Client: What surface of the target does this nanobody cover?

Consultant: The target is a RelE/ParE family toxin from a type II toxin-antitoxin system. The nanobody covers its N-terminal strand, the helices that follow, and a neighbouring patch from later in the chain. All structures and binding effects here are computed predictions, not measurements.

Client: The target sequence is: MFHLLIEQEQVDKINSFDEKSRRITKEKLLSLRENPYPGKRGDKEKLCLKDGYVLYRLHIGRTWTAFYRIYDEDKAVKILDVMPIEQAHKKYGHFRSFSE

The starting nanobody is: QVQLQESGGGLVQAGGSLRLSCAASGQTFSRYYMGWFRQAPGKEREFVALIQWFLGTTYYADSVQGRFTISRDNAETTVYLQMNSLKPEDTAVYYCAAARNYSPRRPGEDAYWGQGTQVTVSS

Predicted starting complex, target first:
Amino acid sequence: MFHLLIEQEQVDKINSFDEKSRRITKEKLLSLRENPYPGKRGDKEKLCLKDGYVLYRLHIGRTWTAFYRIYDEDKAVKILDVMPIEQAHKKYGHFRSFSE
Amino acid sequence: QVQLQESGGGLVQAGGSLRLSCAASGQTFSRYYMGWFRQAPGKEREFVALIQWFLGTTYYADSVQGRFTISRDNAETTVYLQMNSLKPEDTAVYYCAAARNYSPRRPGEDAYWGQGTQVTVSS
Repeated sequence: MFHLLIEQEQVDKINSFDEKSRRITKEKLLSLRENPYPGKRGDKEKLCLKDGYVLYRLHIGRTWTAFYRIYDEDKAVKILDVMPIEQAHKKYGHFRSFSE
Repeated sequence: QVQLQESGGGLVQAGGSLRLSCAASGQTFSRYYMGWFRQAPGKEREFVALIQWFLGTTYYADSVQGRFTISRDNAETTVYLQMNSLKPEDTAVYYCAAARNYSPRRPGEDAYWGQGTQVTVSS
């Protein structure tokens, strides 16, 4: 299984959600431990950012998106940002994404 | 003042068990990653195990997976390392660390460290 790490600021943000959103978010983030890579489900996408950085996003229900990095050599996933889908589109909508 | 204090180290025969404890004083670490590291003579300190408060998940180095178990008490002031099926290669000083953030297998710059406890496994 992959190690799941999360930036402390995002922990604080998730804890401020209502109980349902917090529970769904935790469950969805935990699923990355088994397989953080995009697949047939379509809930995960690889993003190629400026300067060649690779970022991934995970759709959480209809409302939230989580952005993460995969550290394959360390078998770790680090959650960097969790935000509403509209905000995610505004911030990252111009980057190319693709399924692998 | 905040401090971490390890205990439970000692001498044990190969195949035996030990339980390490790391007690926090001065503040609670309820919102901290708690981890164990070890350093054998002449080697760099290496990651052993980590427990995350938020998701309740645990992580282990491949060399200890299935033999060691990290846990914390309900008061979140003590973290434990249950070490089973010990091998001579497990001989090291074991350190407890508490950090708000981790990079993979490394605590952040603001980590608190304990003083270490010696574990010696004889053949």

With that as the reference, is there any binding benefit from F54W+Y102H+S103T?

Consultant: None; it is a predicted liability. In the reference, binder F54 in CDR2 nestles among target I6, V11, I14, N15 and K26. In CDR3, Y102 rests on target L5 and its backbone hydrogen-bonds to target K78, while binder S103 makes little contact. The mutant cannot be placed reliably, so no single replacement takes the blame, and none is kept.

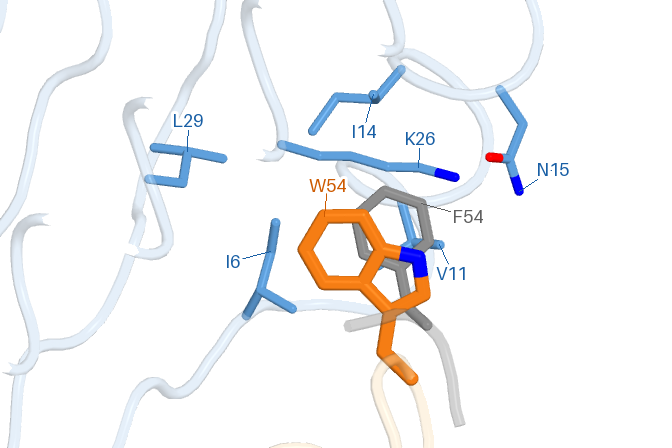
F54W beside target I6, V11, I14, N15 and K26, with the old side chain gray, the new one orange and target residues blue. The close-ups each come from a single predicted structure, whose polar contacts are dashed; the discussion ignores those that don't recur across predictions.

Client: Is R31G+L55F+Y102H worse at binding than the reference?

Consultant: No, it is predicted to be better, and it becomes the reference. In CDR1, R31G trades a salt bridge with target D12 for a backbone hydrogen bond to target Q8. In CDR2, F55 retains leucine's contacts with target L4, K26 and L30 and adds I6 and L29, so the ring plausibly fills this hydrophobic patch more fully. Binder H102 leans on target E7 instead of L5, keeping the backbone bond to K78. The pose also shifts, and the three replacements cannot be credited separately.

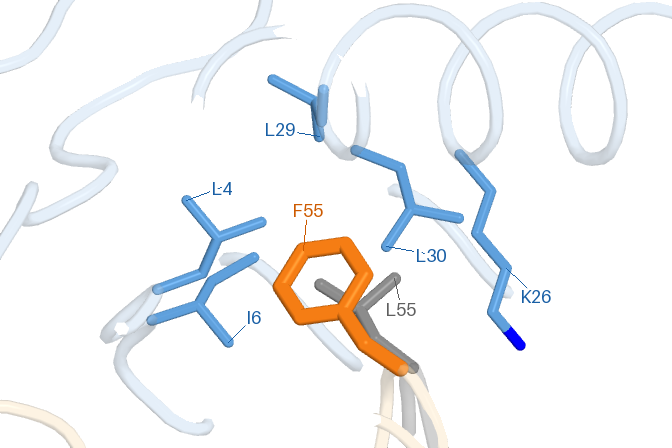
L55F among target L4, I6, K26, L29 and L30.

Client: Compared with that reference, does G31Y+F55T+S103N improve binding?

Consultant: No, predicted binding declines sharply, and the mutant has no dependable pose. Small, polar threonine probably cannot cover the target leucines as binder F55 does, and tyrosine may crowd the spot where binder G31 meets target Q8. S103N could contribute too.

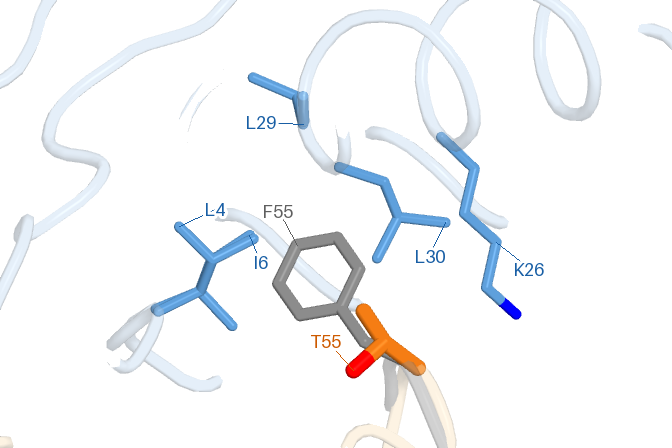
F55T, laid onto the earlier design's pose, with target L4, I6, K26, L29 and L30.

Client: What is the expected outcome of P104L?

Consultant: Likely much improved, so it is carried forward. This CDR3 proline lies against target L5 and D74, whereas leucine meets target H3. The nanobody resettles: binder Y33 gains contact with target L5 as binder N101 loses it, binder H102 reaches target Y71, and the backbone of binder T58 hydrogen-bonds to target R33. Leucine's longer nonpolar side chain, or release from proline's rigid backbone, may permit this seating.

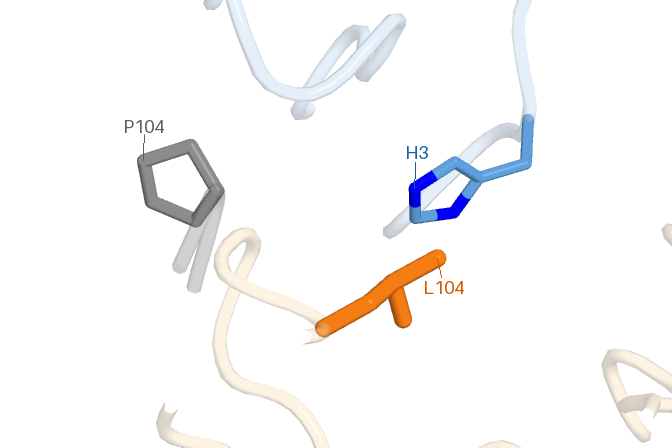
P104L beside target H3, with the old binder laid onto the new pose.

Client: True or false: Q52V+T58I+S103R would favor binding.

Consultant: False; it is predicted to disfavor binding, and the reference stands. In CDR2, Q52 only grazes the target, while V52 presses on target L5. Binder R103 likewise makes fuller contact with target D74 than serine does. However, binder I58 loses the backbone bond to target R33. That loss may outweigh the added packing, though the replacements are not tested apart.

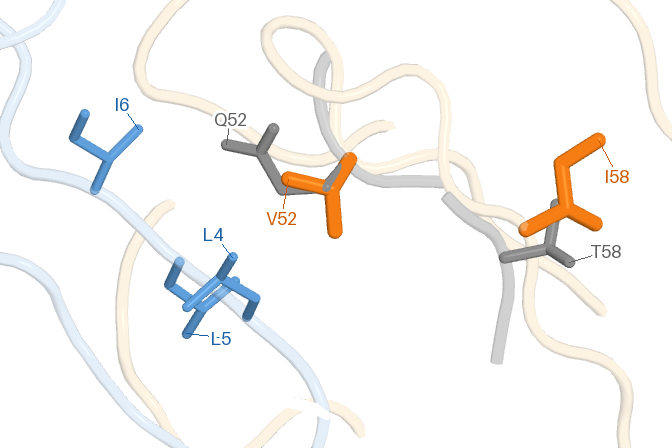
Q52V and T58I with target L4, L5 and I6.

Client: Is there any benefit from S30G+G31N+S103G?

Consultant: None; it is a large predicted liability. Binder N31 adds packing and a hydrogen bond at target I6, but G30 gives up serine's contact with target V11. The pose moves, breaking backbone bonds to target K26 and R33 and parting binder H102 from target Y71. The new glycines might loosen CDR1 and CDR3, and a local gain need not repay losses elsewhere.

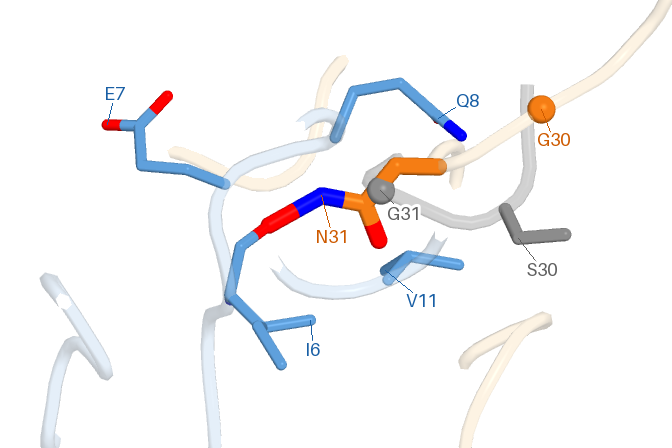
G31N and S30G near target I6, E7, Q8 and V11.

Client: Is H102Y worse than the reference?

Consultant: Yes, far worse in the predictions. Binder H102 now sits against target Y71 and hydrogen-bonds to target D74, whereas tyrosine merely brushes target L5. The bond from binder T58 to target R33 also goes. Tyrosine is the starting residue here, but the present seating appears to suit histidine, whose compact ring can donate a hydrogen bond to a carboxylate.

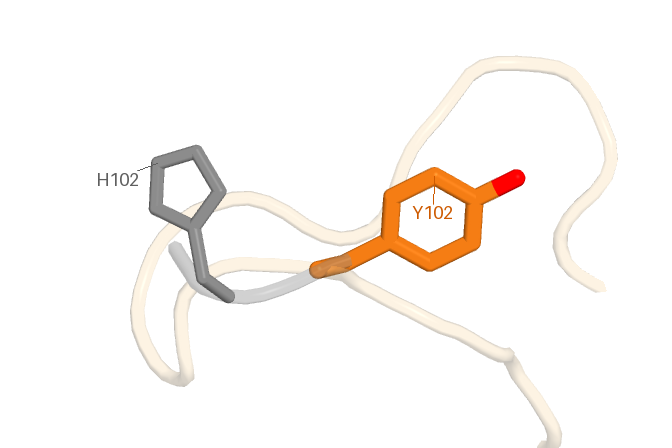
H102Y, with the old binder laid onto the new pose and no target residue close enough to draw.

Client: Does Y33V+H102V+S103N improve on the reference?

Consultant: No, modelled binding falls steeply. In CDR1, V33 touches target H3 in place of tyrosine's contact with L5, and binder L104 loses its hold on that histidine. Binder V102 has no polar side chain to bond with target D74, and it misses Y71. A new salt bridge from binder R106 to target D74 apparently cannot compensate, although each replacement's share is unknown.

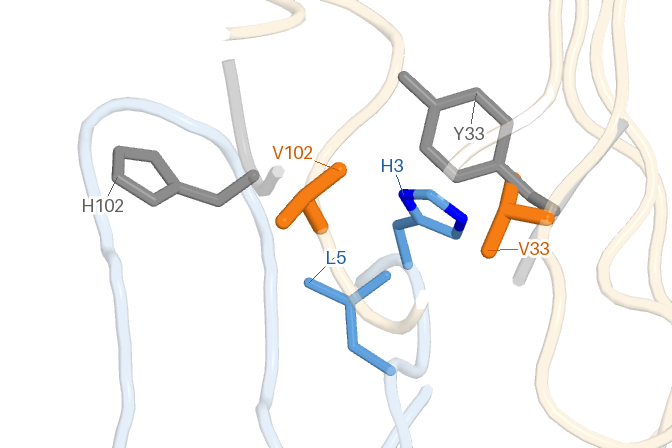
H102V and Y33V with target H3 and L5, the old binder laid onto the new pose.

Client: What should I expect from Y59V?

Consultant: Binding is likely much impaired. Both residues at this CDR2 position touch target H3, but with valine the pose shifts. Despite some new contacts along the target's first strand, binder Y33, T58 and H102 lose target L5, R33 and Y71, respectively. The broad tyrosine ring may brace the nanobody in a way valine cannot.

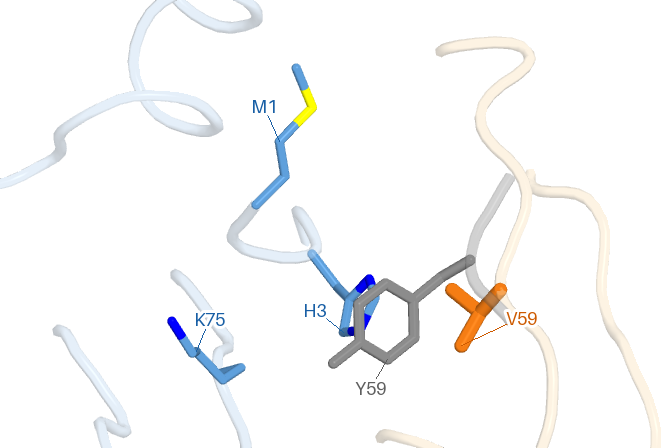
Y59V near target M1, H3 and K75.

Client: True or false: H102L would favor binding.

Consultant: False; it is expected to disfavor binding strongly. Leucine only skims target L5, giving up both Y71 and D74, and binder T58 again loses target R33. Leucine is roughly histidine's size, which suggests that bulk alone is not what this position needs.

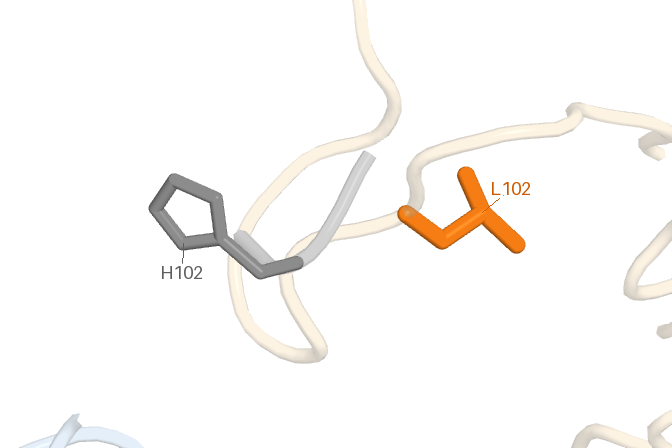
H102L, with the old binder laid onto the new pose and no target residue within drawing range.

Client: Does F54W alone bring any benefit?

Consultant: Yes, a predicted benefit, and this mutant becomes the reference. Tryptophan preserves the packing against target I6, V11, I14 and K26 and the backbone bond to K26, and adds a hydrogen bond to target N15. Its indole NH, which phenylalanine lacks, seems suited to a greasy pocket with a polar rim. The same replacement is part of the unsuccessful F54W+Y102H+S103T, so companions or background can mask a useful change.

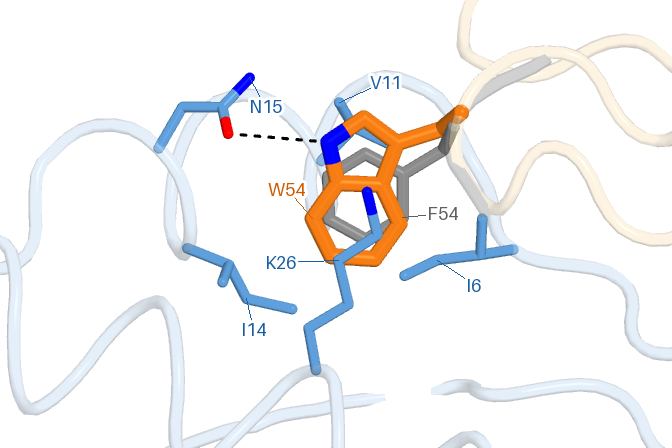
F54W among target I6, V11, I14, N15 and K26.

Client: Is S103T worse than this new reference?

Consultant: Yes, it is computed to be far worse. Serine and threonine both scarcely reach target D74, and the contacts do not explain the drop. An effect on the shape of CDR3 is possible, but that is conjecture.

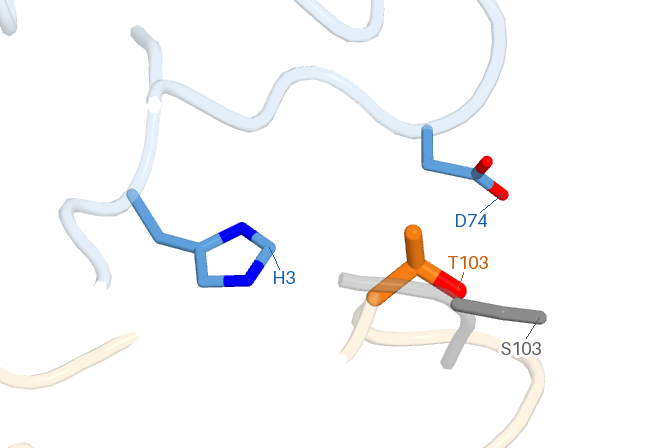
S103T near target H3 and D74.

Client: Does H102W bind better than the reference?

Consultant: No, predicted binding drops a long way. Tryptophan loses target Y71 and D74 and makes only glancing contact with L5. As the pose changes, binder S30 lets go of target Q8 and V11, and binder T58 of target R33. Indole can donate a hydrogen bond, but presumably its size and geometry do not fit where histidine's do.

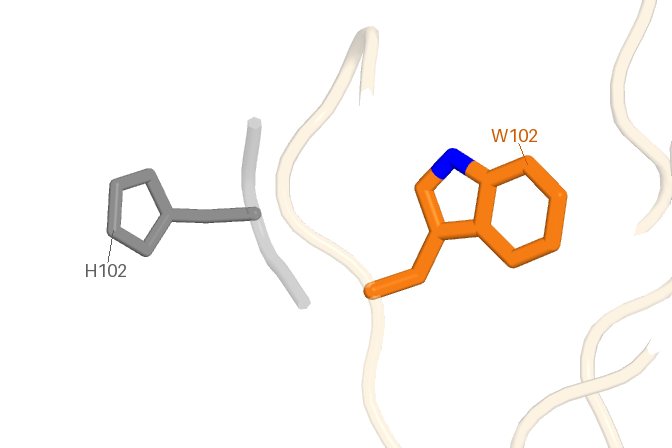
H102W, with the old binder laid onto the new pose and no target residue near enough to show.

Client: What is the expected result of Y59P?

Consultant: Likely severely impaired. The binder loses the ring that lies against target H3, and proline may also distort the local backbone. No trustworthy pose emerges, so both explanations are inferences.

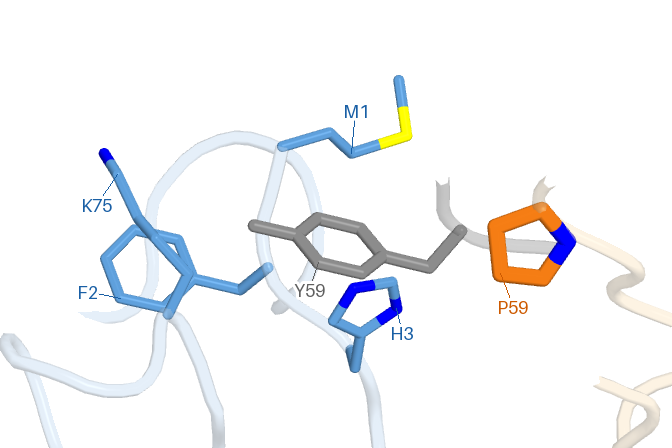
Y59P with target M1, F2, H3 and K75.

Client: True or false: H102F would favor binding.

Consultant: False; the predictions put it far below the reference. Phenylalanine does find packing, against target L5, D74 and A76, but it leaves Y71 and cannot hydrogen-bond to D74. Binder L50 also loses target H3, and binder T58 loses target R33. An aromatic ring without histidine's polar nitrogens seems insufficient.

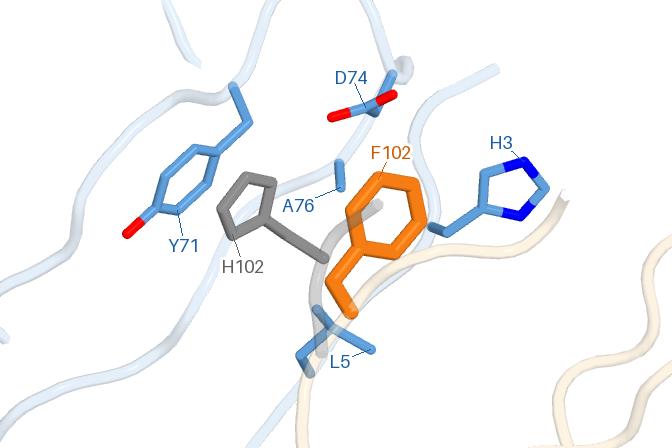
H102F with target H3, L5, Y71, D74 and A76.

Client: With binder W54 now in place, is there any benefit from Y59V?

Consultant: None; it remains a predicted liability, though a smaller one than before. Valine still touches target H3, and binder F55 picks up target I79, but the bond from binder T58 to target R33 disappears again. This fits the idea that tyrosine helps position the neighbouring CDR2 backbone.

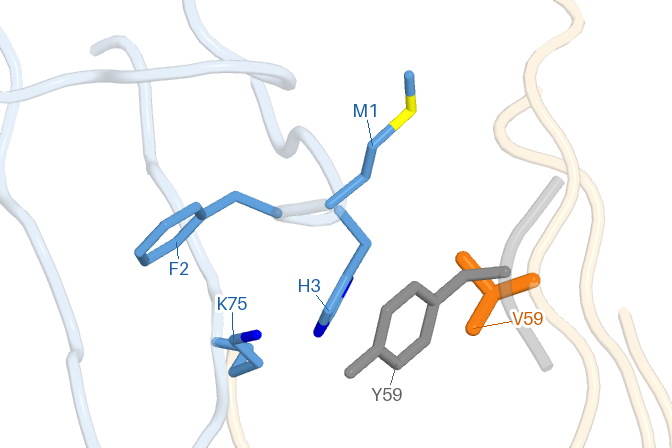
Y59V beside target M1, F2, H3 and K75.

Client: Which design is best overall?

Consultant: It is R31G+F54W+L55F+Y102H+P104L, which has a confidently modelled interface and is predicted to bind far better than the start. Its sequence is: QVQLQESGGGLVQAGGSLRLSCAASGQTFSGYYMGWFRQAPGKEREFVALIQWWFGTTYYADSVQGRFTISRDNAETTVYLQMNSLKPEDTAVYYCAAARNHSLRRPGEDAYWGQGTQVTVSS

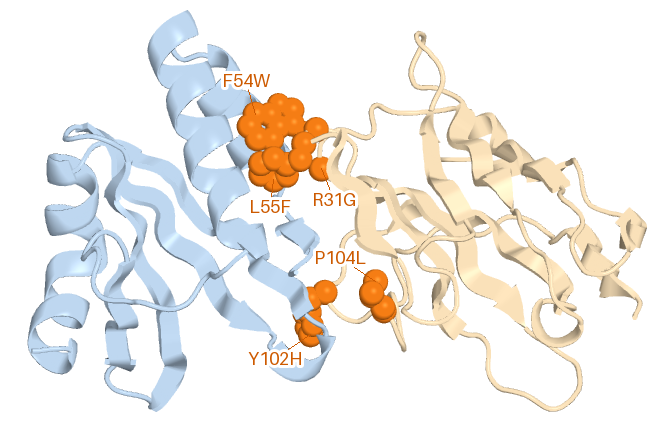
The whole final complex, with the target pale blue, the binder pale orange and side chains that differ from the start as orange spheres.

Client: What does this target want from a binder?

Consultant: The predictions favor large aromatics in CDR2 against the target's helices. Binder W54 fills the pocket around target I6, V11, I14 and K26 while bonding to N15. Binder F55 covers target L4, L29 and L30, although its benefit is never isolated. In CDR3, they favor histidine at 102, meeting target Y71 and D74, and leucine at 104, which joins binder Y59 and L50 around target H3.

At the edges, the small binder residues S30 and G31 offer their backbones to target Q8, binder Y33 covers target L5, and binder R100 forms a salt bridge with target E7. The backbone bond from binder T58 to target R33 vanishes in many poorer mutants, though it may signal good seating rather than cause it.

The predictions argue against tyrosine, phenylalanine, tryptophan or leucine at binder position 102, and against valine or proline at 59. They also favor leaving binder S103 alone: it hardly meets the target, yet even threonine there carries a large predicted cost.